The starting design was a helical minibinder of 89 residues, set against a BMC domain-containing protein from a Chloroflexota bacterium.

Target sequence: MARSIGVVECDCLSDVIKAADRMVKSADVRLVRQEQIGNSKVALVLEGETDDVERALAAAKEGMPPTLTTTLIPNIRGEVLNIFDLPGGRFWQRA

Starting binder: SLEQIIDLFLNLVLQQERERDIEEIFPAFPEVLRDRGYDRPMSREEFERQFPGFFERAERIGRRYGKSPEEVERILDMFFDHMADYLRQ

In silico complex, binder last:
């Protein structure tokens, strides 16, 4: 299966955490980056096989307010993935 | 995994400059814990045993966002007080 990127954006920081938990429980995806934009908006970036990313994004939206949005970037090449996994990334052991 | 959620939580909390923004984040993590079967308050020692490296990660992430060890410890005290109140009922 081709690799894809999902992006989840929300202006409620606690909803981002709940959505992330649902995504990683629902599908085989990795949370590869988080970026806070301004005071309250957070974007999460996840990576996985396209079907897994689609399943995760659907789980993130279920029961959440409409201000939580998702975007799918399908069929990306590995070189593009490296942009999200830059050294010193903010999400996990790279800090 | 839950480890990814812990890292996300610590990054979001320790990234904030205002206490009000930190307090808005606090309710989400106890809810995640409760949903995963951790439905009673844990001491700091129990929490570190259950999630090894949690406090080391908090210190590292705090430094990344310019927080002193004292600021990180204060935030963690707030978090554990909040979690105990929430999980107690």
């Amino acid at each position: 299966m081709a690799r894809s990127i999902g992006v989840v954006e929300c202006d409620c920081l606690s909803d981002v955490i709940k959505a992330a938990d649902r995504m990683v429980k629902s599908a085989d995806v990795r949370l590869v980056r988080q970026e806070q934009i301004g005071n309250s908006k957070v974007a999460l970036v996840l990576e996985g096989e396209t079907d897994d990313v689609e399943r995760a994004l659907a789980a993130a939206k279920e029961g959440m307010p409409p201000t939580l949005t998702t975007t799918l970037i399908p069929n990306i090449r590995g070189e593009v993935l490296n942009i999200f996994d830059l050294p010193g990334g903010r999400f996990w052991q790279r800090a | 995994s839950l480890e990814q959620i812990i890292d996300l939580f610590l990054n979001l909390v320790l990234q904030q400059e205002r206490e009000r923004d930190i307090e808005e984040i606090f309710p989400a993590f106890p809810e995640v814990l409760r949903d995963r079967g951790y439905d009673r308050p844990m001491s700091r020692e129990e929490f570190e045993r259950q999630f090894p490296g949690f406090f080391e990660r908090a210190e590292r992430i705090g430094r990344r966002y310019g927080k002193s060890p004292e600021e990180v410890e204060r935030i963690l005290d707030m978090f554990f007080d909040h979690m105990a109140d929430y999980l107690r009922q």

All structures here were predicted, and every outcome was computed from them rather than measured.

The binder's first helix laid Ile5, Leu8 and Leu12 across a largely hydrophobic patch including target Ile17, Ala20, Val24, Val42 and Leu44. From its second helix, Glu31 and Arg36 formed salt bridges with target Lys18 and Asp21, respectively. All swaps were made in the binder, and the starting design served as the first lead.

## Round 1: I25L/D35W

I25L/D35W came out behind the starting design in the prediction. On helix 2, leucine met target Leu13 as isoleucine had, and tryptophan only grazed target Lys25, like the aspartate before it. These contacts did not explain the setback.

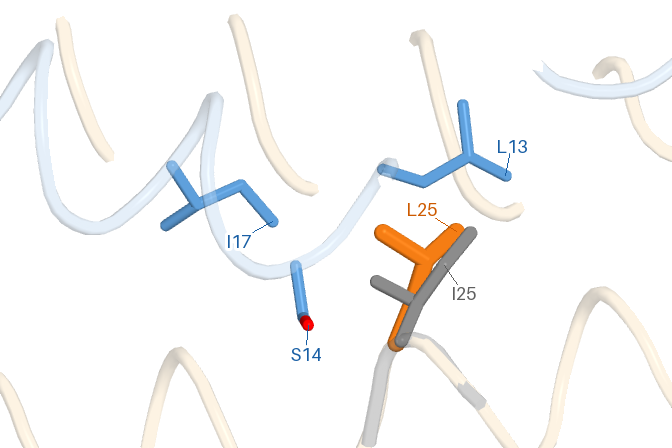
I25L near target Leu13, Ser14 and Ile17, with the old side chain gray, the new one orange and target residues blue. Only one of the repeated predictions is pictured each time, with dashes for its possible hydrogen bonds; only those that persist from model to model count as bonds in the text.

## Round 2: S1F/I25Q/Y65T

S1F/I25Q/Y65T was predicted to be severely damaging, and the binder could not be placed reliably. Binder Ile25 had covered target Leu13, and binder Tyr65 had hydrogen-bonded to target Gln34. Polar glutamine may suit the first role poorly, and threonine may be too short for the second.

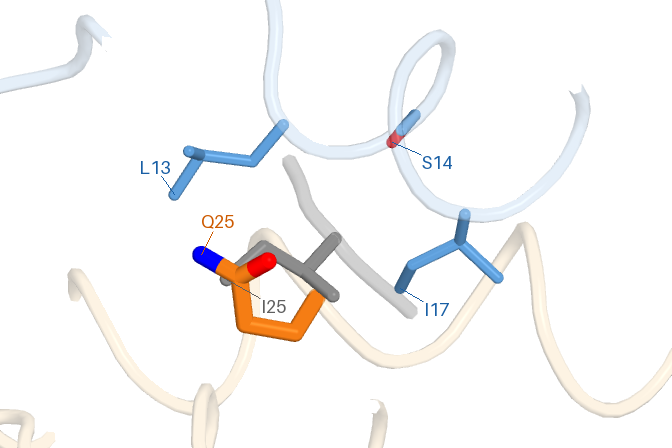
I25Q beside target Leu13, Ser14 and Ile17.

## Round 3: Q4Y/Q15D

The prediction put Q4Y/Q15D far behind, with no dependable complex. Binder Gln4 had hydrogen-bonded to the backbone of target Leu31, whereas binder Gln15 had only brushed the surface. A rigid ring may have been unable to reproduce that bond, though neither swap was tested alone.

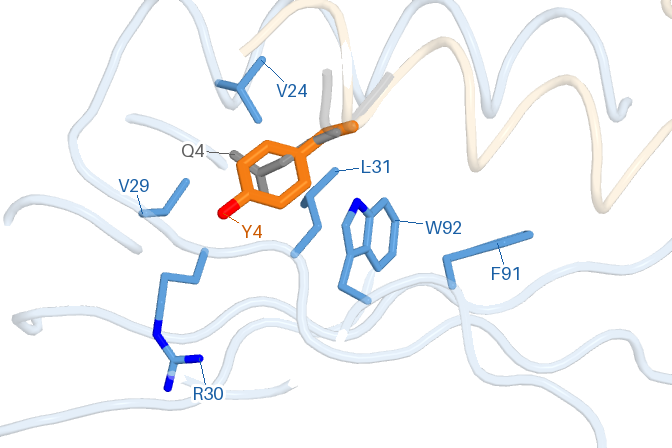
Q4Y with target Val24, Arg30 and Leu31.

## Round 4: A28T/V32F

A28T/V32F was predicted to be damaging. Both larger helix 2 residues kept the old partners, threonine against target Ser14 and Ile17, phenylalanine against target Asp21. Binder Arg36, however, stopped resting on target Lys25 and their positive charges came close, suggesting that added bulk disturbed this neighbour.

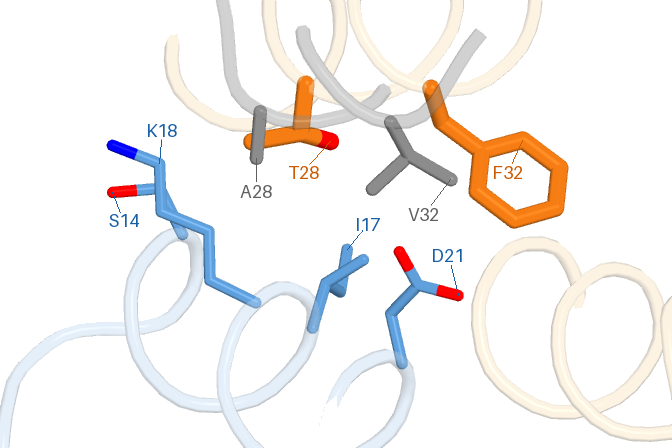
A28T/V32F facing target Ser14, Ile17, Lys18 and Asp21.

## Round 5: I5F/R64N

I5F/R64N fell far behind in the prediction, leaving the binder's position uncertain. Binder Ile5 had nestled against target Ala20, Asp21 and Val24, where an aromatic ring may not fit. Binder Arg64 had only skimmed the target loop from Gly88 to Phe91, but its loss could also have mattered.

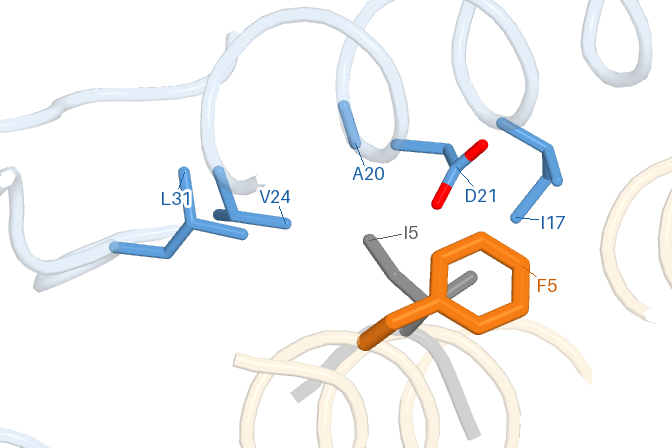
I5F among target Ala20, Asp21 and Val24.

## Round 6: I5L/R36L/R64T

Heavy damage was predicted for I5L/R36L/R64T, which gave no trustworthy arrangement. Leucine kept binder position 5 hydrophobic but changed its branching. At position 36 it removed the charge that had paired with target Asp21, a plausible but unisolated cause.

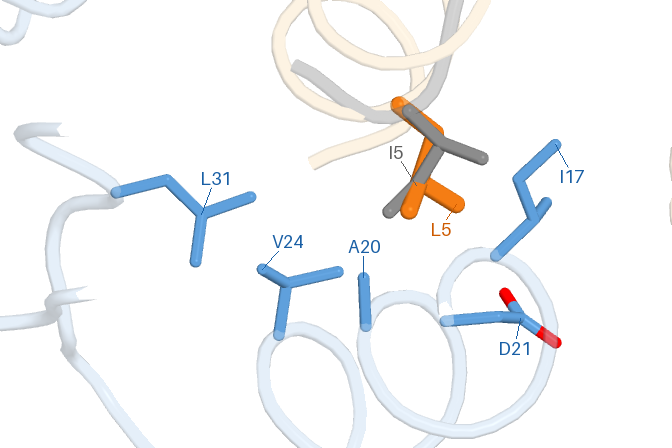
I5L next to target Ala20, Asp21 and Val24.

## Round 7: N11Q/E24N/L87F

N11Q/E24N/L87F came out far ahead in the prediction, and all three swaps entered the current lead. On helix 1, Asn11 had hardly reached the target. Glutamine, one methylene longer, lay against target Gln34 and hydrogen-bonded to it and to the backbone of target Arg90. Binder Asp7 and Gln15 also gained hydrogen bonds, to the target's Trp92 backbone and Gln36 respectively.

Binder position 24 remained marginal and position 87 had no lasting contact. The contacts thus pointed to Gln11, but the gain belonged to the combination.

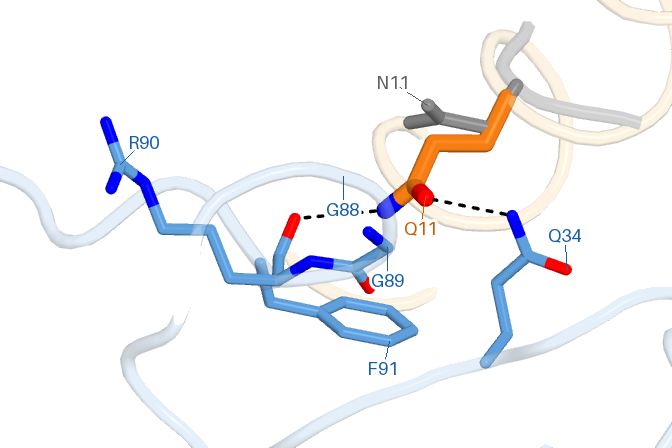
N11Q with target Gln34, Arg90 and Phe91.

## Round 8: D7R/I25L/D35Y

Against the current lead, D7R/I25L/D35Y was predicted to be very damaging. Arginine kept the bond to the target's Trp92 backbone, but binder positions 7 and 8 both lost target Phe91, and binder Gln11 lost its bond to target Arg90. The long cationic side chain may have unsettled this loop, since contacts at the helix 2 swaps changed little.

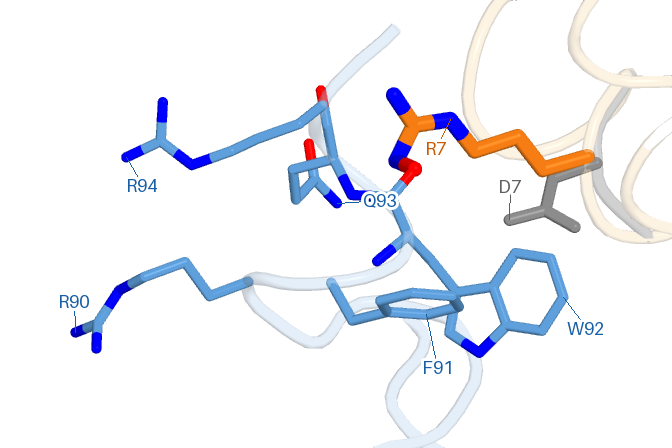
D7R beside target Arg90, Phe91, Trp92 and Arg94.

## Round 9: E3D/Q11N/P30L

E3D/Q11N/P30L was predicted to be tolerated, but was not kept. The shorter acid at binder position 3 lost a salt bridge to target Arg94, restored Asn11 gave up glutamine's hydrogen bonds, and position 30 stayed off the interface. The contacts did not explain why this cost so little, which cautions against crediting Gln11 alone for round 7.

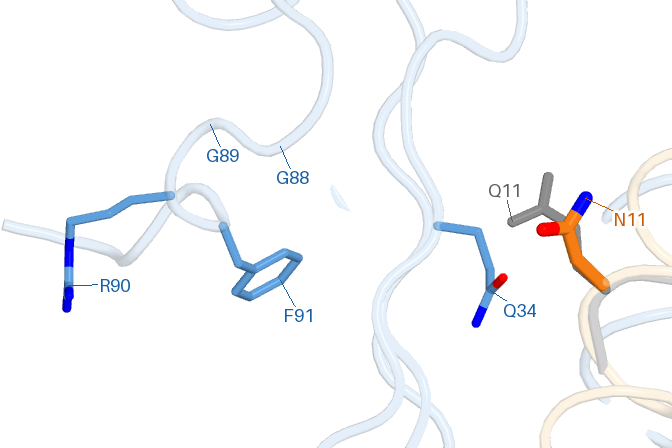
Q11N near target Gln34, Arg90 and Phe91.

## Round 10: E3W/R57Y

E3W/R57Y was predicted to be advantageous, and both swaps joined the current lead. Binder Trp3 traded the salt bridge with target Arg94 for packing against that residue and target Trp92. On helix 4, Tyr57 took over arginine's contact with the same tryptophan. Aromatic rings offer broad faces to both indole and guanidinium groups, which may explain the pair's benefit.

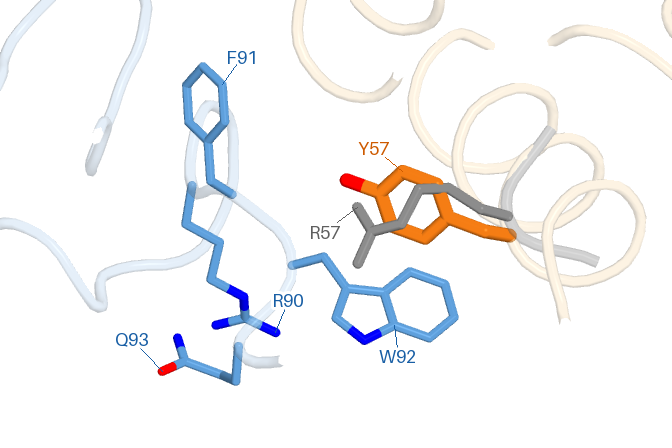
R57Y alongside target Phe91 and Trp92.

## Round 11: D7N/V13A

In the prediction, D7N/V13A finished behind the current lead. Binder Asn7 touched target Trp92 but lacked aspartate's bond to its backbone, and binder positions 7 and 8 lost target Phe91. A carboxylate may be the better acceptor here. Binder position 13 made no steady contact, though alanine could have acted through the fold.

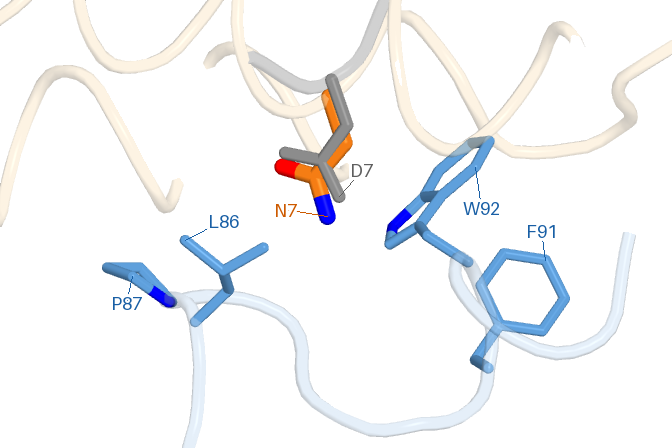
D7N with target Pro87, Phe91 and Trp92.

## Round 12: L12I/Y57L

L12I/Y57L came out about level in the prediction, so the current lead stood. Binder Ile12 kept target Ile17 while exchanging target Val42 for Leu13, and binder Leu57 still met target Trp92. Both sites apparently accepted another hydrophobic shape.

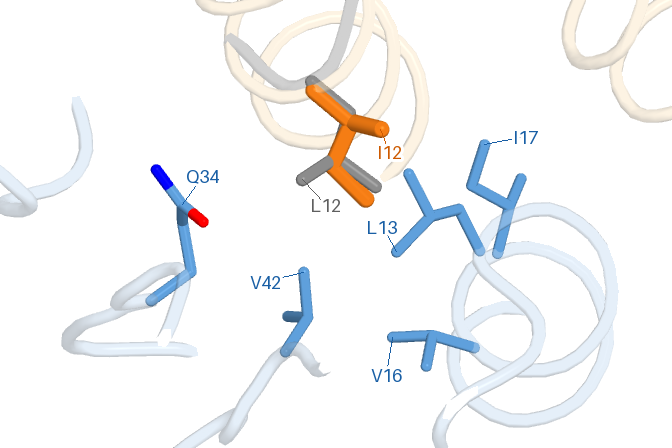
L12I among target Leu13, Ile17 and Val42.

## Round 13: Q11E/Q16A

Q11E/Q16A was predicted to be strongly damaging. Glutamate still bonded to target Gln34 but not to the backbone of target Arg90, perhaps because its side chain lacks a hydrogen-bond donor. Alanine removed the bond from binder Gln16 to target Gln36. Either loss could have contributed.

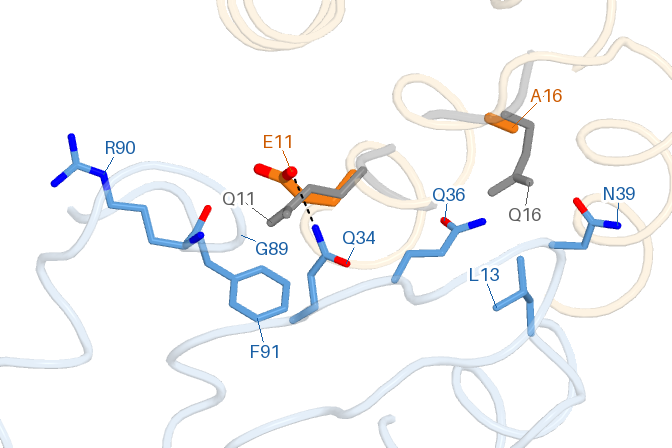
Q11E/Q16A near target Gln34, Gln36 and Arg90.

## Round 14: L12F/I25F

The prediction left L12F/I25F far behind. Binder Phe12 touched more of the target than leucine had, and binder Phe25 stayed on target Leu13. Yet binder Leu8 lost target Val16, and binder Gln15 lost target Gln36. The rings may have displaced their neighbours, so wider contact need not mean better fit.

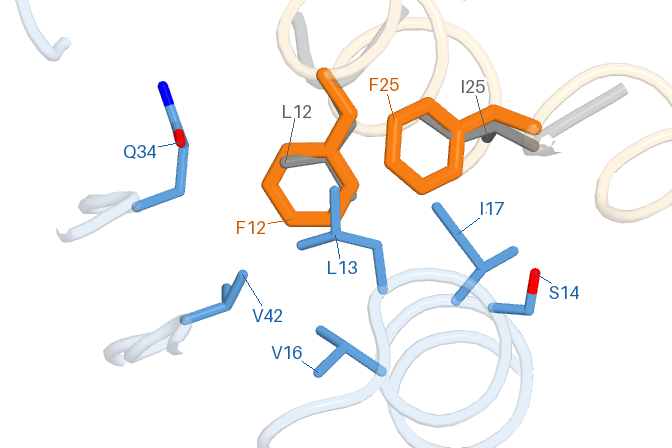
L12F/I25F against target Leu13, Val16, Ile17 and Val42.

## Round 15: I5Y/R36K

I5Y/R36K was predicted to be highly damaging, and no credible docking emerged. Tyrosine may have crowded the target helix at Ala20 and Val24, where isoleucine had sat. Lysine kept the positive charge but lacked the reach and forked tip of the arginine that had engaged target Asp21.

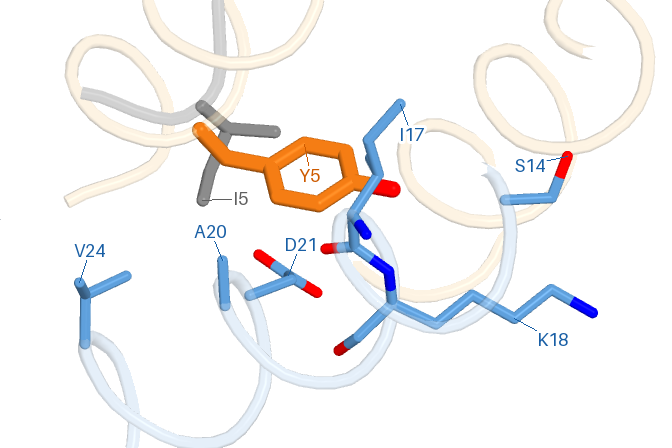
I5Y, laid onto the earlier design's pose, with target Ala20, Asp21 and Val24.

## Round 16: Q4M/A28E

Q4M/A28E ended far behind in the prediction, without a convincing placement. Methionine could not supply glutamine's side-chain bond to the target's Leu31 backbone. Glutamate brought bulk and charge where alanine had fitted against target Ser14 and Ile17. Either might have been enough.

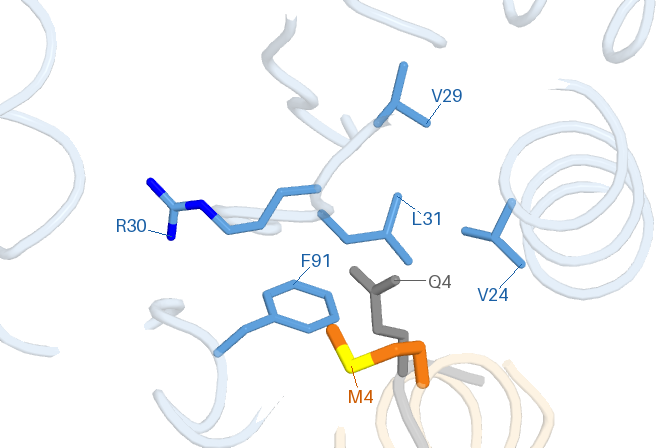
Q4M, overlaid on the earlier design's pose, near target Val29, Arg30 and Leu31.

## Round 17: Q11E/R36K

Severe damage was predicted for Q11E/R36K. Binder Glu11 only grazed target Gln34, and binder Lys36 lost the bridge to target Asp21. A new salt bridge from binder Asp35 to target Lys25 evidently did not compensate. Preserving shape at one position and charge at the other seemed insufficient.

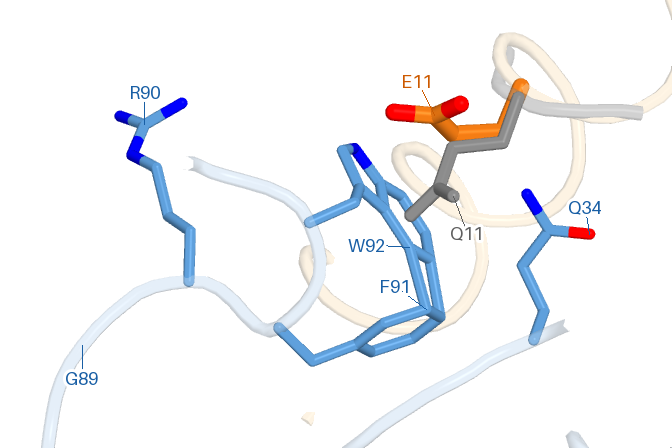
Q11E beside target Gln34, Arg90 and Phe91.

## The final design

The best design was that of round 10, carrying E3W/N11Q/E24N/R57Y/L87F. It came out far ahead of the start, with a confidently predicted interface.

Final binder: SLWQIIDLFLQLVLQQERERDIENIFPAFPEVLRDRGYDRPMSREEFERQFPGFFEYAERIGRRYGKSPEEVERILDMFFDHMADYFRQ

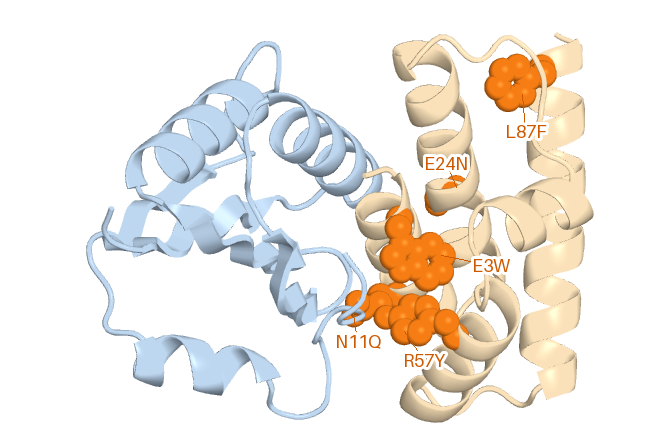
The final complex, with the target pale blue, the binder pale orange and side chains that differ from the start as orange spheres.

## What this target wants

The predictions favored an aliphatic core of binder Ile5, Leu8 and leucine or isoleucine at 12, covering the surface around target Ile17, with small Ala28 beside it. At the edge, they favored binder Trp3 together with a hydrophobic residue at 57 against target Trp92.

Around the core, they favored keeping specific polar pairs: binder Gln4 with the target's Leu31 backbone, binder Asp7 with its Trp92 backbone, binder Gln16 with its Gln36, and binder Arg36 with its Asp21. A neutral amide suited binder position 11, facing target Gln34.

The predictions argued against aromatic rings at binder positions 5 and 12, larger residues at 28, glutamate at 11, and replacing Ile25 or Arg36. Because swaps always came in groups, each of these preferences remains an inference.